# Nanobody variants against a bacterial TfoX N-terminal domain-containing protein

Target, a bacterial TfoX N-terminal domain-containing protein: MSSDPGFLEYVLDQLAMGPELEHKRLFGEYGLWLDGRIVALVCDDQLLVKPTDAGRELLGGAPPEVPPYPEARGWLLVEDLDDGEALRRLLRGTAAALPVAKGRKTRR

Starting nanobody, numbered sequentially along the chain: QVQLVESGGALVQPGGSLRLSCAASGFTSSLFNIRWYRQAPGKEREWVAGIYRKSSYTSYEDSVKGRFTISRDDARNTVYLQMNSLKPEDTAVYYCAAKTRERLKYYNGPDYWGQGTQVTVSS

Folding the sequences together gives this model.
Amino acid sequence: MSSDPGFLEYVLDQLAMGPELEHKRLFGEYGLWLDGRIVALVCDDQLLVKPTDAGRELLGGAPPEVPPYPEARGWLLVEDLDDGEALRRLLRGTAAALPVAKGRKTRR
Amino acid sequence: QVQLVESGGALVQPGGSLRLSCAASGFTSSLFNIRWYRQAPGKEREWVAGIYRKSSYTSYEDSVKGRFTISRDDARNTVYLQMNSLKPEDTAVYYCAAKTRERLKYYNGPDYWGQGTQVTVSS
């Protein structure tokens, strides 16, 4: 059963962050990185943002939380994809609330 | 629980047009998206188009782009599929299907399906 191949493109277009935001395929989903920190997943036509209190507040306090894989904690579901400035604020606020990246790991 | 009812399927000539409707009822506030699928005889069900409840984003399978348009009427909880320039290859049972926010997990197809409406394009 085919799925929507354009969803990732739409999300990236709305974000309009250019090379600042990196994306990479992860087993049939995509990860989004900002300054070396993973901030979101795009999977099954869903934009899921890594949970932080800053992200919850930017999404109005109580967004739906969806586990991206079994036994994972819930990630923040973004339903309104039409406000690129709000999306950029959300991803930048999420990155700022995560530990500073120490460089890419060279092993698993 | 969400219920979905399709209508509008018919027999039409090649080049003709139809509009399908998908009326949703039940806990419609839990809807995340609605998609149209179709299943031709002897074939697997395939995705055709999708629309989100809280975003203007719409999407289409390549073979229907430019011919089909998905839209919604939020006041009536109804999603439409406008089908123009119909071809015999579009002959299928058309289903609407929905995902809900409670069922958004790492892998899932739609949570609810309508009963389908037959579209037949024949000269």

All structures and binding outcomes described here were computed rather than measured.

## CDR2 at the N-terminal helix

The first step paired Tyr57Ala with Tyr107His, and predicted binding was greatly reduced. Binder Tyr57 had lain against target Asp4, Phe7 and Tyr10, hydrogen bonding to Asp4 and the backbone of Gly6 and Phe7, whereas Tyr107 only grazed target Asp44. The variant could not be placed reliably, plausibly because alanine lacks tyrosine's ring and hydroxyl.

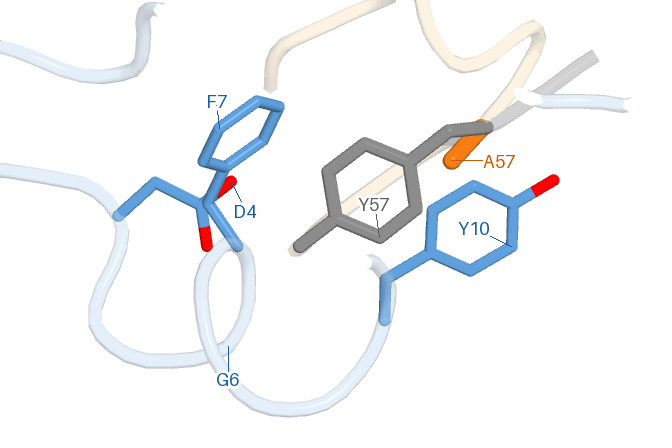
Tyr57Ala laid onto the parent pose near target Asp4, Gly6, Phe7 and Tyr10, with the old side chain gray, the new one orange and target residues blue. Dashes in these pictures mark polar contacts in a single prediction; some don't hold up in repeat predictions, and the text doesn't count them.

Tyr57Leu with Ser59Arg also ranked far lower than the parent sequence, with no dependable pose. Both original residues had hydrogen bonded to target Asp4. Leucine's side chain cannot do so, and arginine, despite its complementary charge, may have been too long to replace serine.

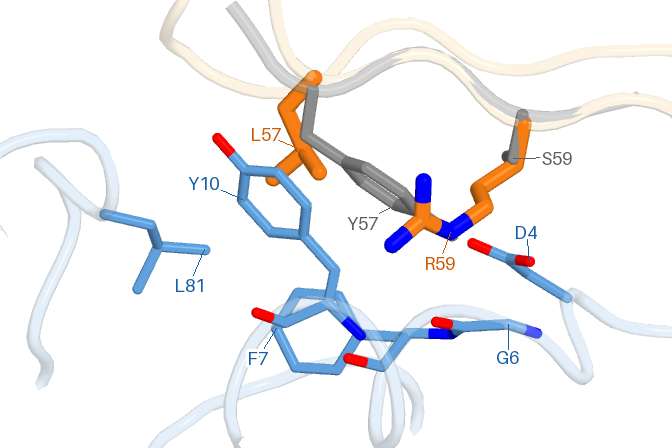
Tyr57Leu and Ser59Arg laid onto the parent pose near target Asp4, Phe7 and Tyr10.

## The acidic loops around Asp45 and Glu79

Phe32Tyr with Arg101Glu was predicted to be strongly deleterious. Binder Phe32 had rested on target Gln46, Leu77 and Glu79, while Arg101 touched target Pro64 and formed a salt bridge with Glu79. The new pose was uncertain, but repulsion between the two glutamates may have contributed.

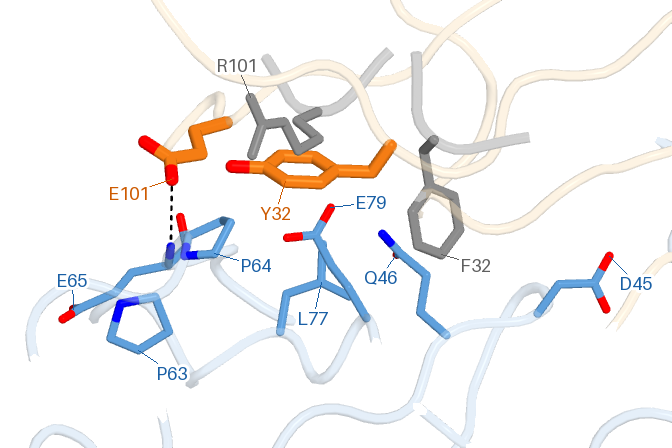
Phe32Tyr and Arg101Glu with target Gln46, Pro64, Leu77 and Glu79.

Tyr52Arg with Arg53Phe improved predicted binding, and both entered the parent sequence. Binder Tyr52 had touched target Phe7 and hydrogen bonded to the Asp45 backbone. Arg52 kept that bond, added another to the Glu79 backbone and lay against Asp45 and Leu81. Binder position 53 went from no stable contact to brushing target Glu79, so Arg52 seemed the likelier contributor. The gain came although binder Phe32 lost its contact with target Glu79, and Ser55 its hydrogen bond to target Asp82.

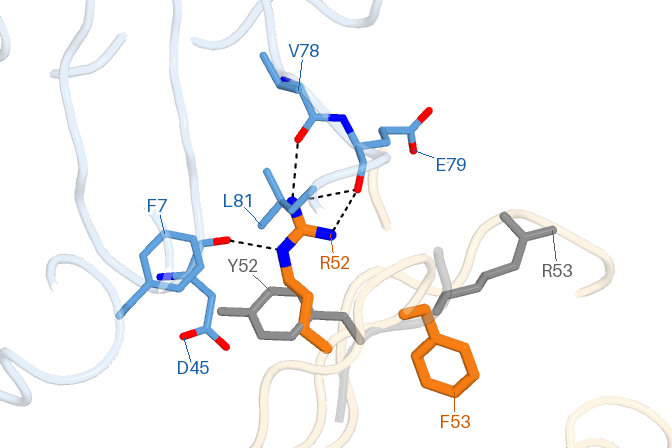
Tyr52Arg and Arg53Phe with target Phe7, Asp45, Glu79 and Leu81.

Asn33Arg with Arg101Val gave a better predicted binder, which became the parent sequence. In CDR1, Asn33 had hydrogen bonded to target Asp45; Arg33 formed salt bridges with both Asp44 and Asp45 and bonded to the Asp44 backbone. This may have outweighed the salt bridge to target Glu79 lost at position 101, where valine rested on target Pro64. In CDR3, Tyr107 gained contact with target Pro68 and Tyr69 as Tyr106 withdrew from Tyr69 and Pro70.

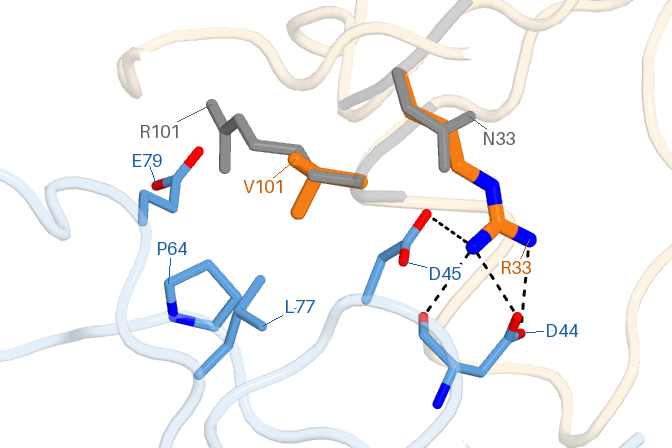
Asn33Arg and Arg101Val with target Asp44, Asp45, Pro64 and Glu79.

## Tyrosines at the helix and the proline-rich loop

Tyr57Ala with Tyr107Phe ranked far lower than the updated parent sequence. Binder Phe107 preserved the contacts with target Pro68, Tyr69 and Pro70. Ala57 still touched target Phe7 and Tyr10 but lost the Gly6 contact and the hydrogen bonds to Asp4 and the Phe7 backbone, making it the likelier cause. New contacts from binder Trp47 and Ser59 to target Asp4 did not compensate.

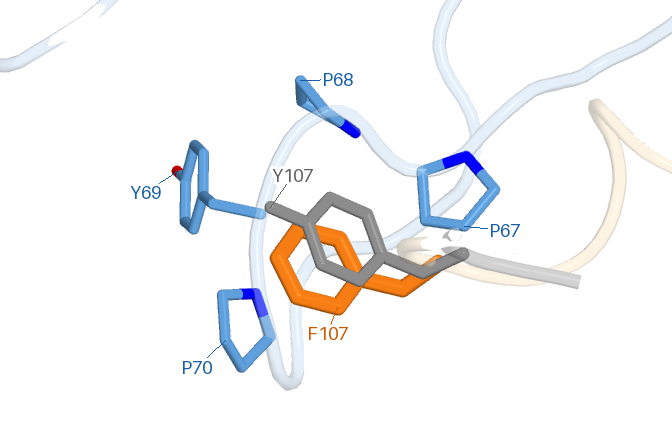
Tyr107Phe with target Pro67, Pro68, Tyr69 and Pro70.

With Ser55Gly and Tyr57His, predicted binding was sharply reduced. His57 lay against target Phe7 and Tyr10 without tyrosine's hydrogen bonds, suggesting that a ring alone was insufficient. Gly55 also gave up serine's contact with target Leu81, and among other shifts, binder Arg35 traded a salt bridge with target Asp44 for one with Asp4.

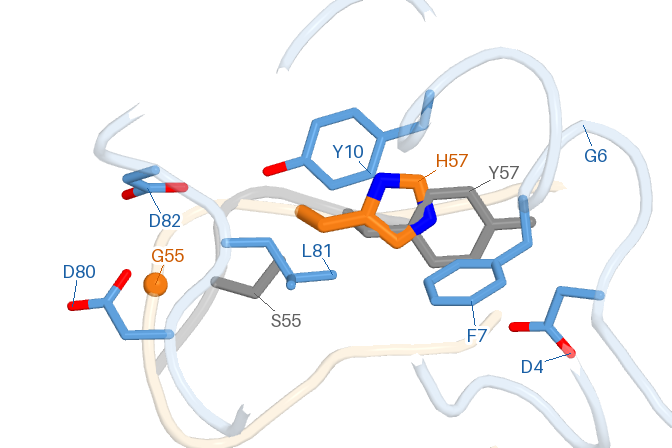
Ser55Gly and Tyr57His with target Asp4, Phe7, Tyr10 and Leu81.

Lys54Tyr with Tyr107Met made a much poorer predicted binder. Tyr54 stayed against target Glu79 but could not keep lysine's salt bridge. Met107 retained target Pro68 while leaving Tyr69 and Pro70 for Leu41, Cys43, Gln46 and Leu48. These new contacts apparently could not offset the lost charge pair, the lost aromatic packing, or both.

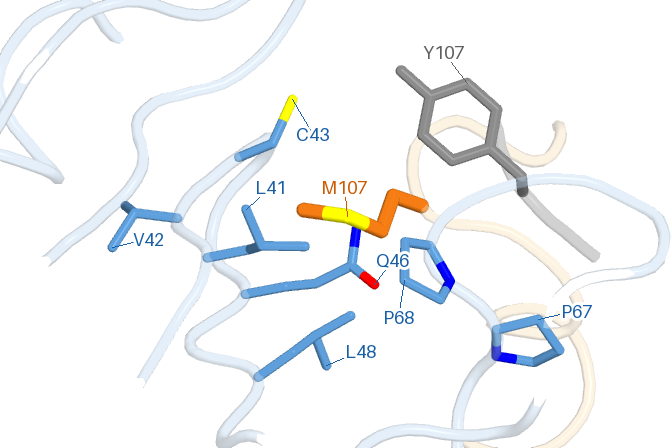
Tyr107Met, with the parent binder laid onto the new pose, near target Leu41, Cys43, Gln46, Leu48 and Pro68.

## The surfaces around Leu77 and Leu81

Val101Met with Leu104Met was predicted to be neutral and was not carried forward. Met101 kept target Pro64 and added Leu77, while Met104 kept target Val66 and Leu77 and added Gln46. This largely nonpolar patch seemed to accommodate longer, flexible side chains without rewarding them.

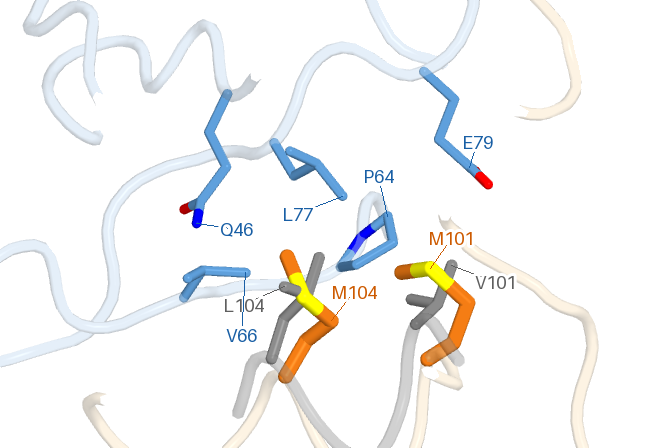
Val101Met and Leu104Met with target Gln46, Pro64, Val66 and Leu77.

The step combining Ser55Tyr and Leu104Val ranked far lower and yielded no reliable pose. Ser55 had sat against target Leu81, and Leu104 against target Val66 and Leu77. Tyrosine may have crowded the first site, or valine may have fallen short of the second.

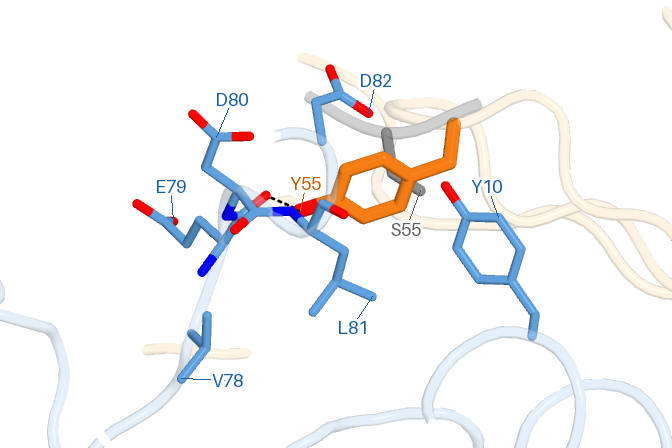
Ser55Tyr with target Tyr10, Asp80, Leu81 and Asp82.

## CDR1 and CDR2 across the acidic loops and helix

Predicted binding was greatly reduced by Arg33Asn with Tyr57Ser, and the pose was uncertain. Restoring asparagine removed the charge that had paired with target Asp44 and Asp45, while serine lacked the ring that had covered target Gly6, Phe7 and Tyr10. Either loss could explain the result.

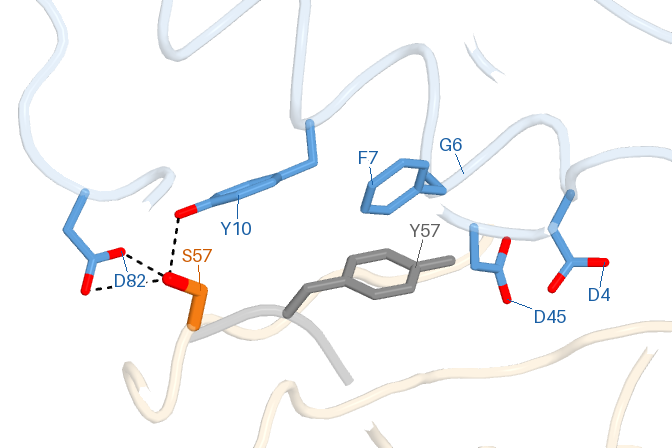
Tyr57Ser with target Asp4, Gly6, Phe7 and Tyr10.

Phe32His with Arg52Asn was predicted to be strongly deleterious. His32 kept target Leu77 and hydrogen bonded to Glu79, but lost contact with Asp45 and Gln46. Asn52 merely brushed target Phe7, apparently too short for arginine's bonds to the Asp45 and Glu79 backbones. Binder Arg33 also lost its salt bridge to target Asp45.

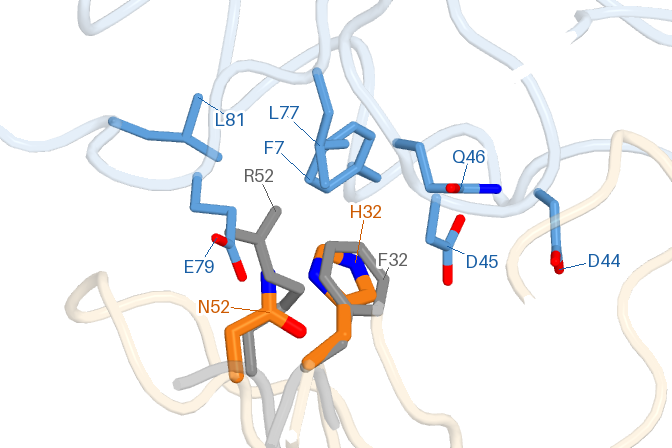
Phe32His and Arg52Asn with target Phe7, Asp45, Gln46, Leu77 and Glu79.

Phe32Lys with Lys54Tyr gave a much poorer predicted binder that could not be positioned with confidence. Lys32 put a charge where a ring had met target Asp45, Gln46 and Leu77, and Tyr54 removed the charge facing target Glu79. Because Lys54Tyr had already appeared in a much poorer variant, the effect of Lys32 remained unclear.

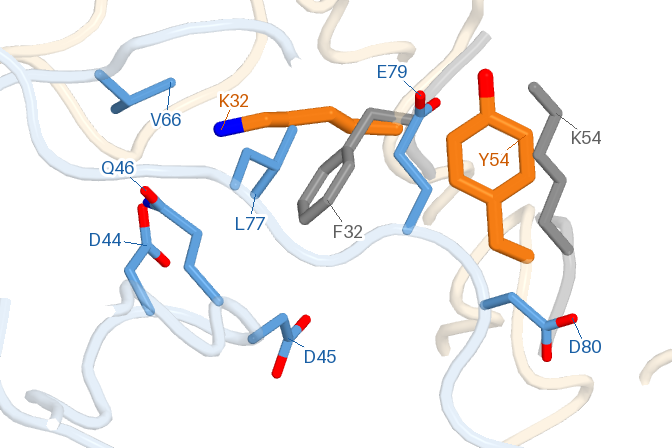
Phe32Lys and Lys54Tyr laid onto the parent pose near target Asp45, Gln46, Leu77 and Glu79.

Arg52Gln with Lys105Arg ranked lower, and the pose shifted. Gln52 held the backbone bond to target Asp45 but not to Glu79, consistent with a need for arginine's reach or charge. Arg105 left target Pro64 and only skimmed Val66 and Pro67. Binder Tyr106 regained target Tyr69 and Pro70, but Tyr107 lost target Pro68, and target Asp45 lost its packing with binder Phe32 and its salt bridge with Arg33.

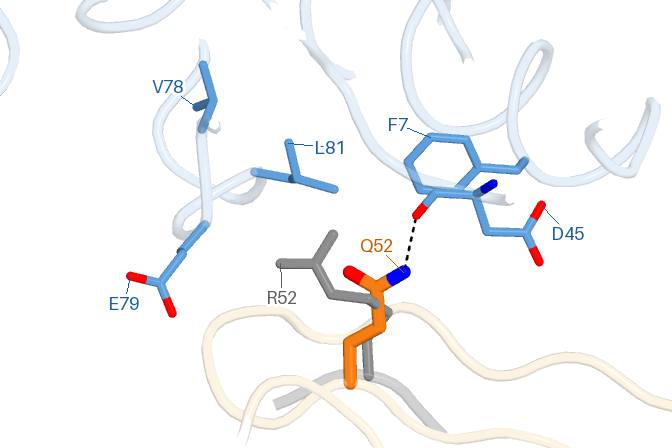
Arg52Gln with target Phe7, Asp45, Glu79 and Leu81.

Combining Arg52Tyr with Tyr57Ile greatly reduced predicted binding and left no trustworthy pose. In the starting design, Tyr52 had lacked arginine's bond to the target Glu79 backbone, and isoleucine has no hydroxyl to bond with target Asp4 or the Phe7 backbone. Both CDR2 anchors were probably compromised.

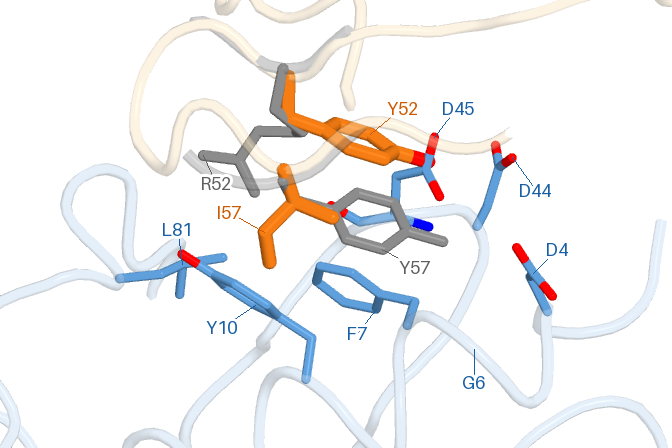
Arg52Tyr and Tyr57Ile laid onto the parent pose near target Asp4, Phe7, Tyr10 and Asp45.

## The CDR2 turn and the interface margins

Ser55Arg with Leu104Ile ranked far lower, without a reliable pose. Arginine may have been too bulky for serine's place against target Leu81, despite the acidic residues nearby. Alternatively, isoleucine, which like valine branches close to the backbone, may have fitted target Val66 and Leu77 less well than leucine or methionine.

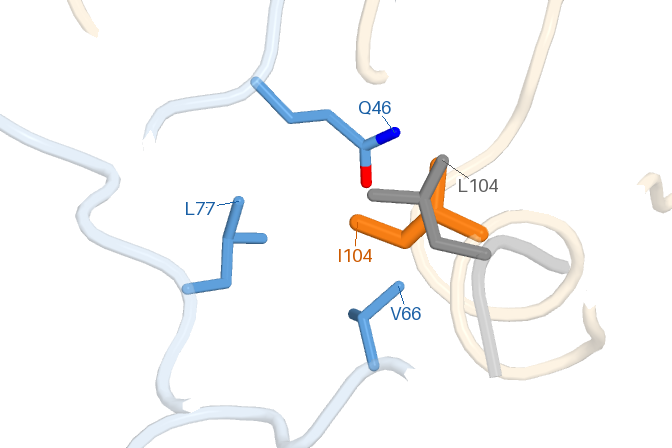
Leu104Ile with target Gln46, Val66 and Leu77.

Arg33His with Ser55Lys was predicted to be strongly deleterious, and the binding geometry was again unresolved. Histidine, shorter and mostly uncharged, was unlikely to preserve arginine's salt bridges to target Asp44 and Asp45. Lysine may also have crowded the site beside target Leu81.

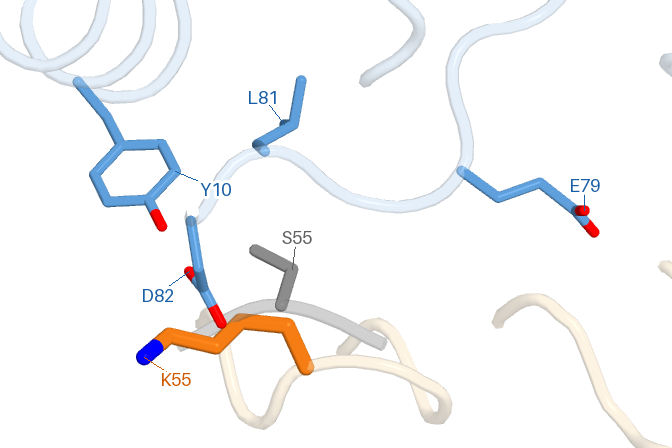
Ser55Lys with target Tyr10, Glu79, Leu81 and Asp82.

Leu31Ile with Thr58Ile improved predicted binding, and both substitutions were kept. Neither position 31 in CDR1 nor position 58 in CDR2 made a stable contact with the target before or after, so the contacts did not explain the gain.

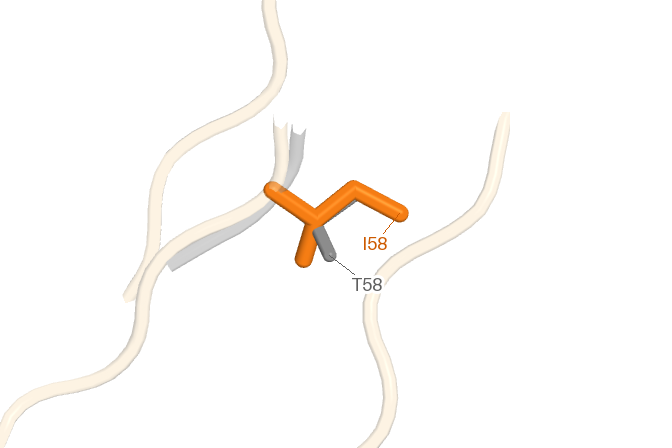
Thr58Ile, with no target residue close enough to be drawn.

## The interface as a whole

The best design carried Leu31Ile, Asn33Arg, Tyr52Arg, Arg53Phe, Thr58Ile and Arg101Val. It ranked far higher than the starting nanobody, and its interface was predicted with confidence.

Best sequence: QVQLVESGGALVQPGGSLRLSCAASGFTSSIFRIRWYRQAPGKEREWVAGIRFKSSYISYEDSVKGRFTISRDDARNTVYLQMNSLKPEDTAVYYCAAKTVERLKYYNGPDYWGQGTQVTVSS

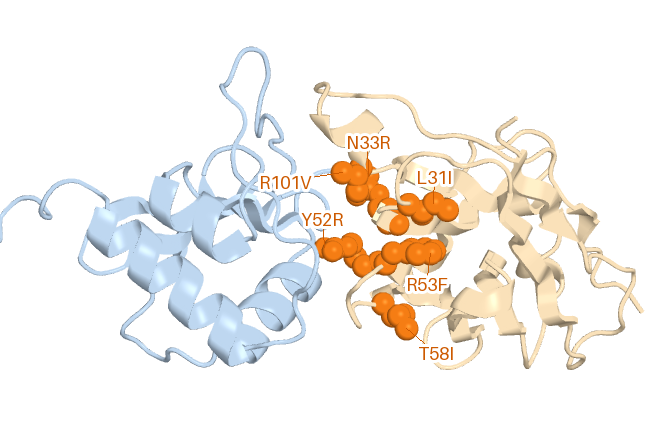
The whole final complex, with the target pale blue, the binder pale orange and side chains that differ from the start as orange spheres.

The predictions favored well-placed positive charges against the target's acidic loops. Binder Arg33 and Arg35 paired with target Asp44 and Asp45, Lys54 paired with target Glu79, and Arg52 spanned the backbones of target Asp45 and Glu79. Not every salt bridge was needed, since the one from binder position 101 was lost in a step that ranked higher.

They also favored aromatic binder residues around these charges: Tyr57, with both ring and hydroxyl, at the target's N-terminal helix and Asp4; Phe32 on target Asp45, Gln46 and Leu77; and a ring at 107 on target Pro68 to Pro70. Nonpolar side chains at 101 and 104 suited target Pro64, Val66 and Leu77, with methionine tolerated at both. Small, polar Ser55 and Ser56 fitted beside target Tyr10, Leu81 and Asp82.

The predictions argued against replacing binder Tyr57 or Phe32, giving up arginine at 33 or 52, removing the charge at 54, or introducing an acid at 101. Glycine or bulky residues at 55, and valine or isoleucine at 104, likewise appeared only in much poorer predicted binders. Because every step changed two residues, each of these single-position preferences remains an inference.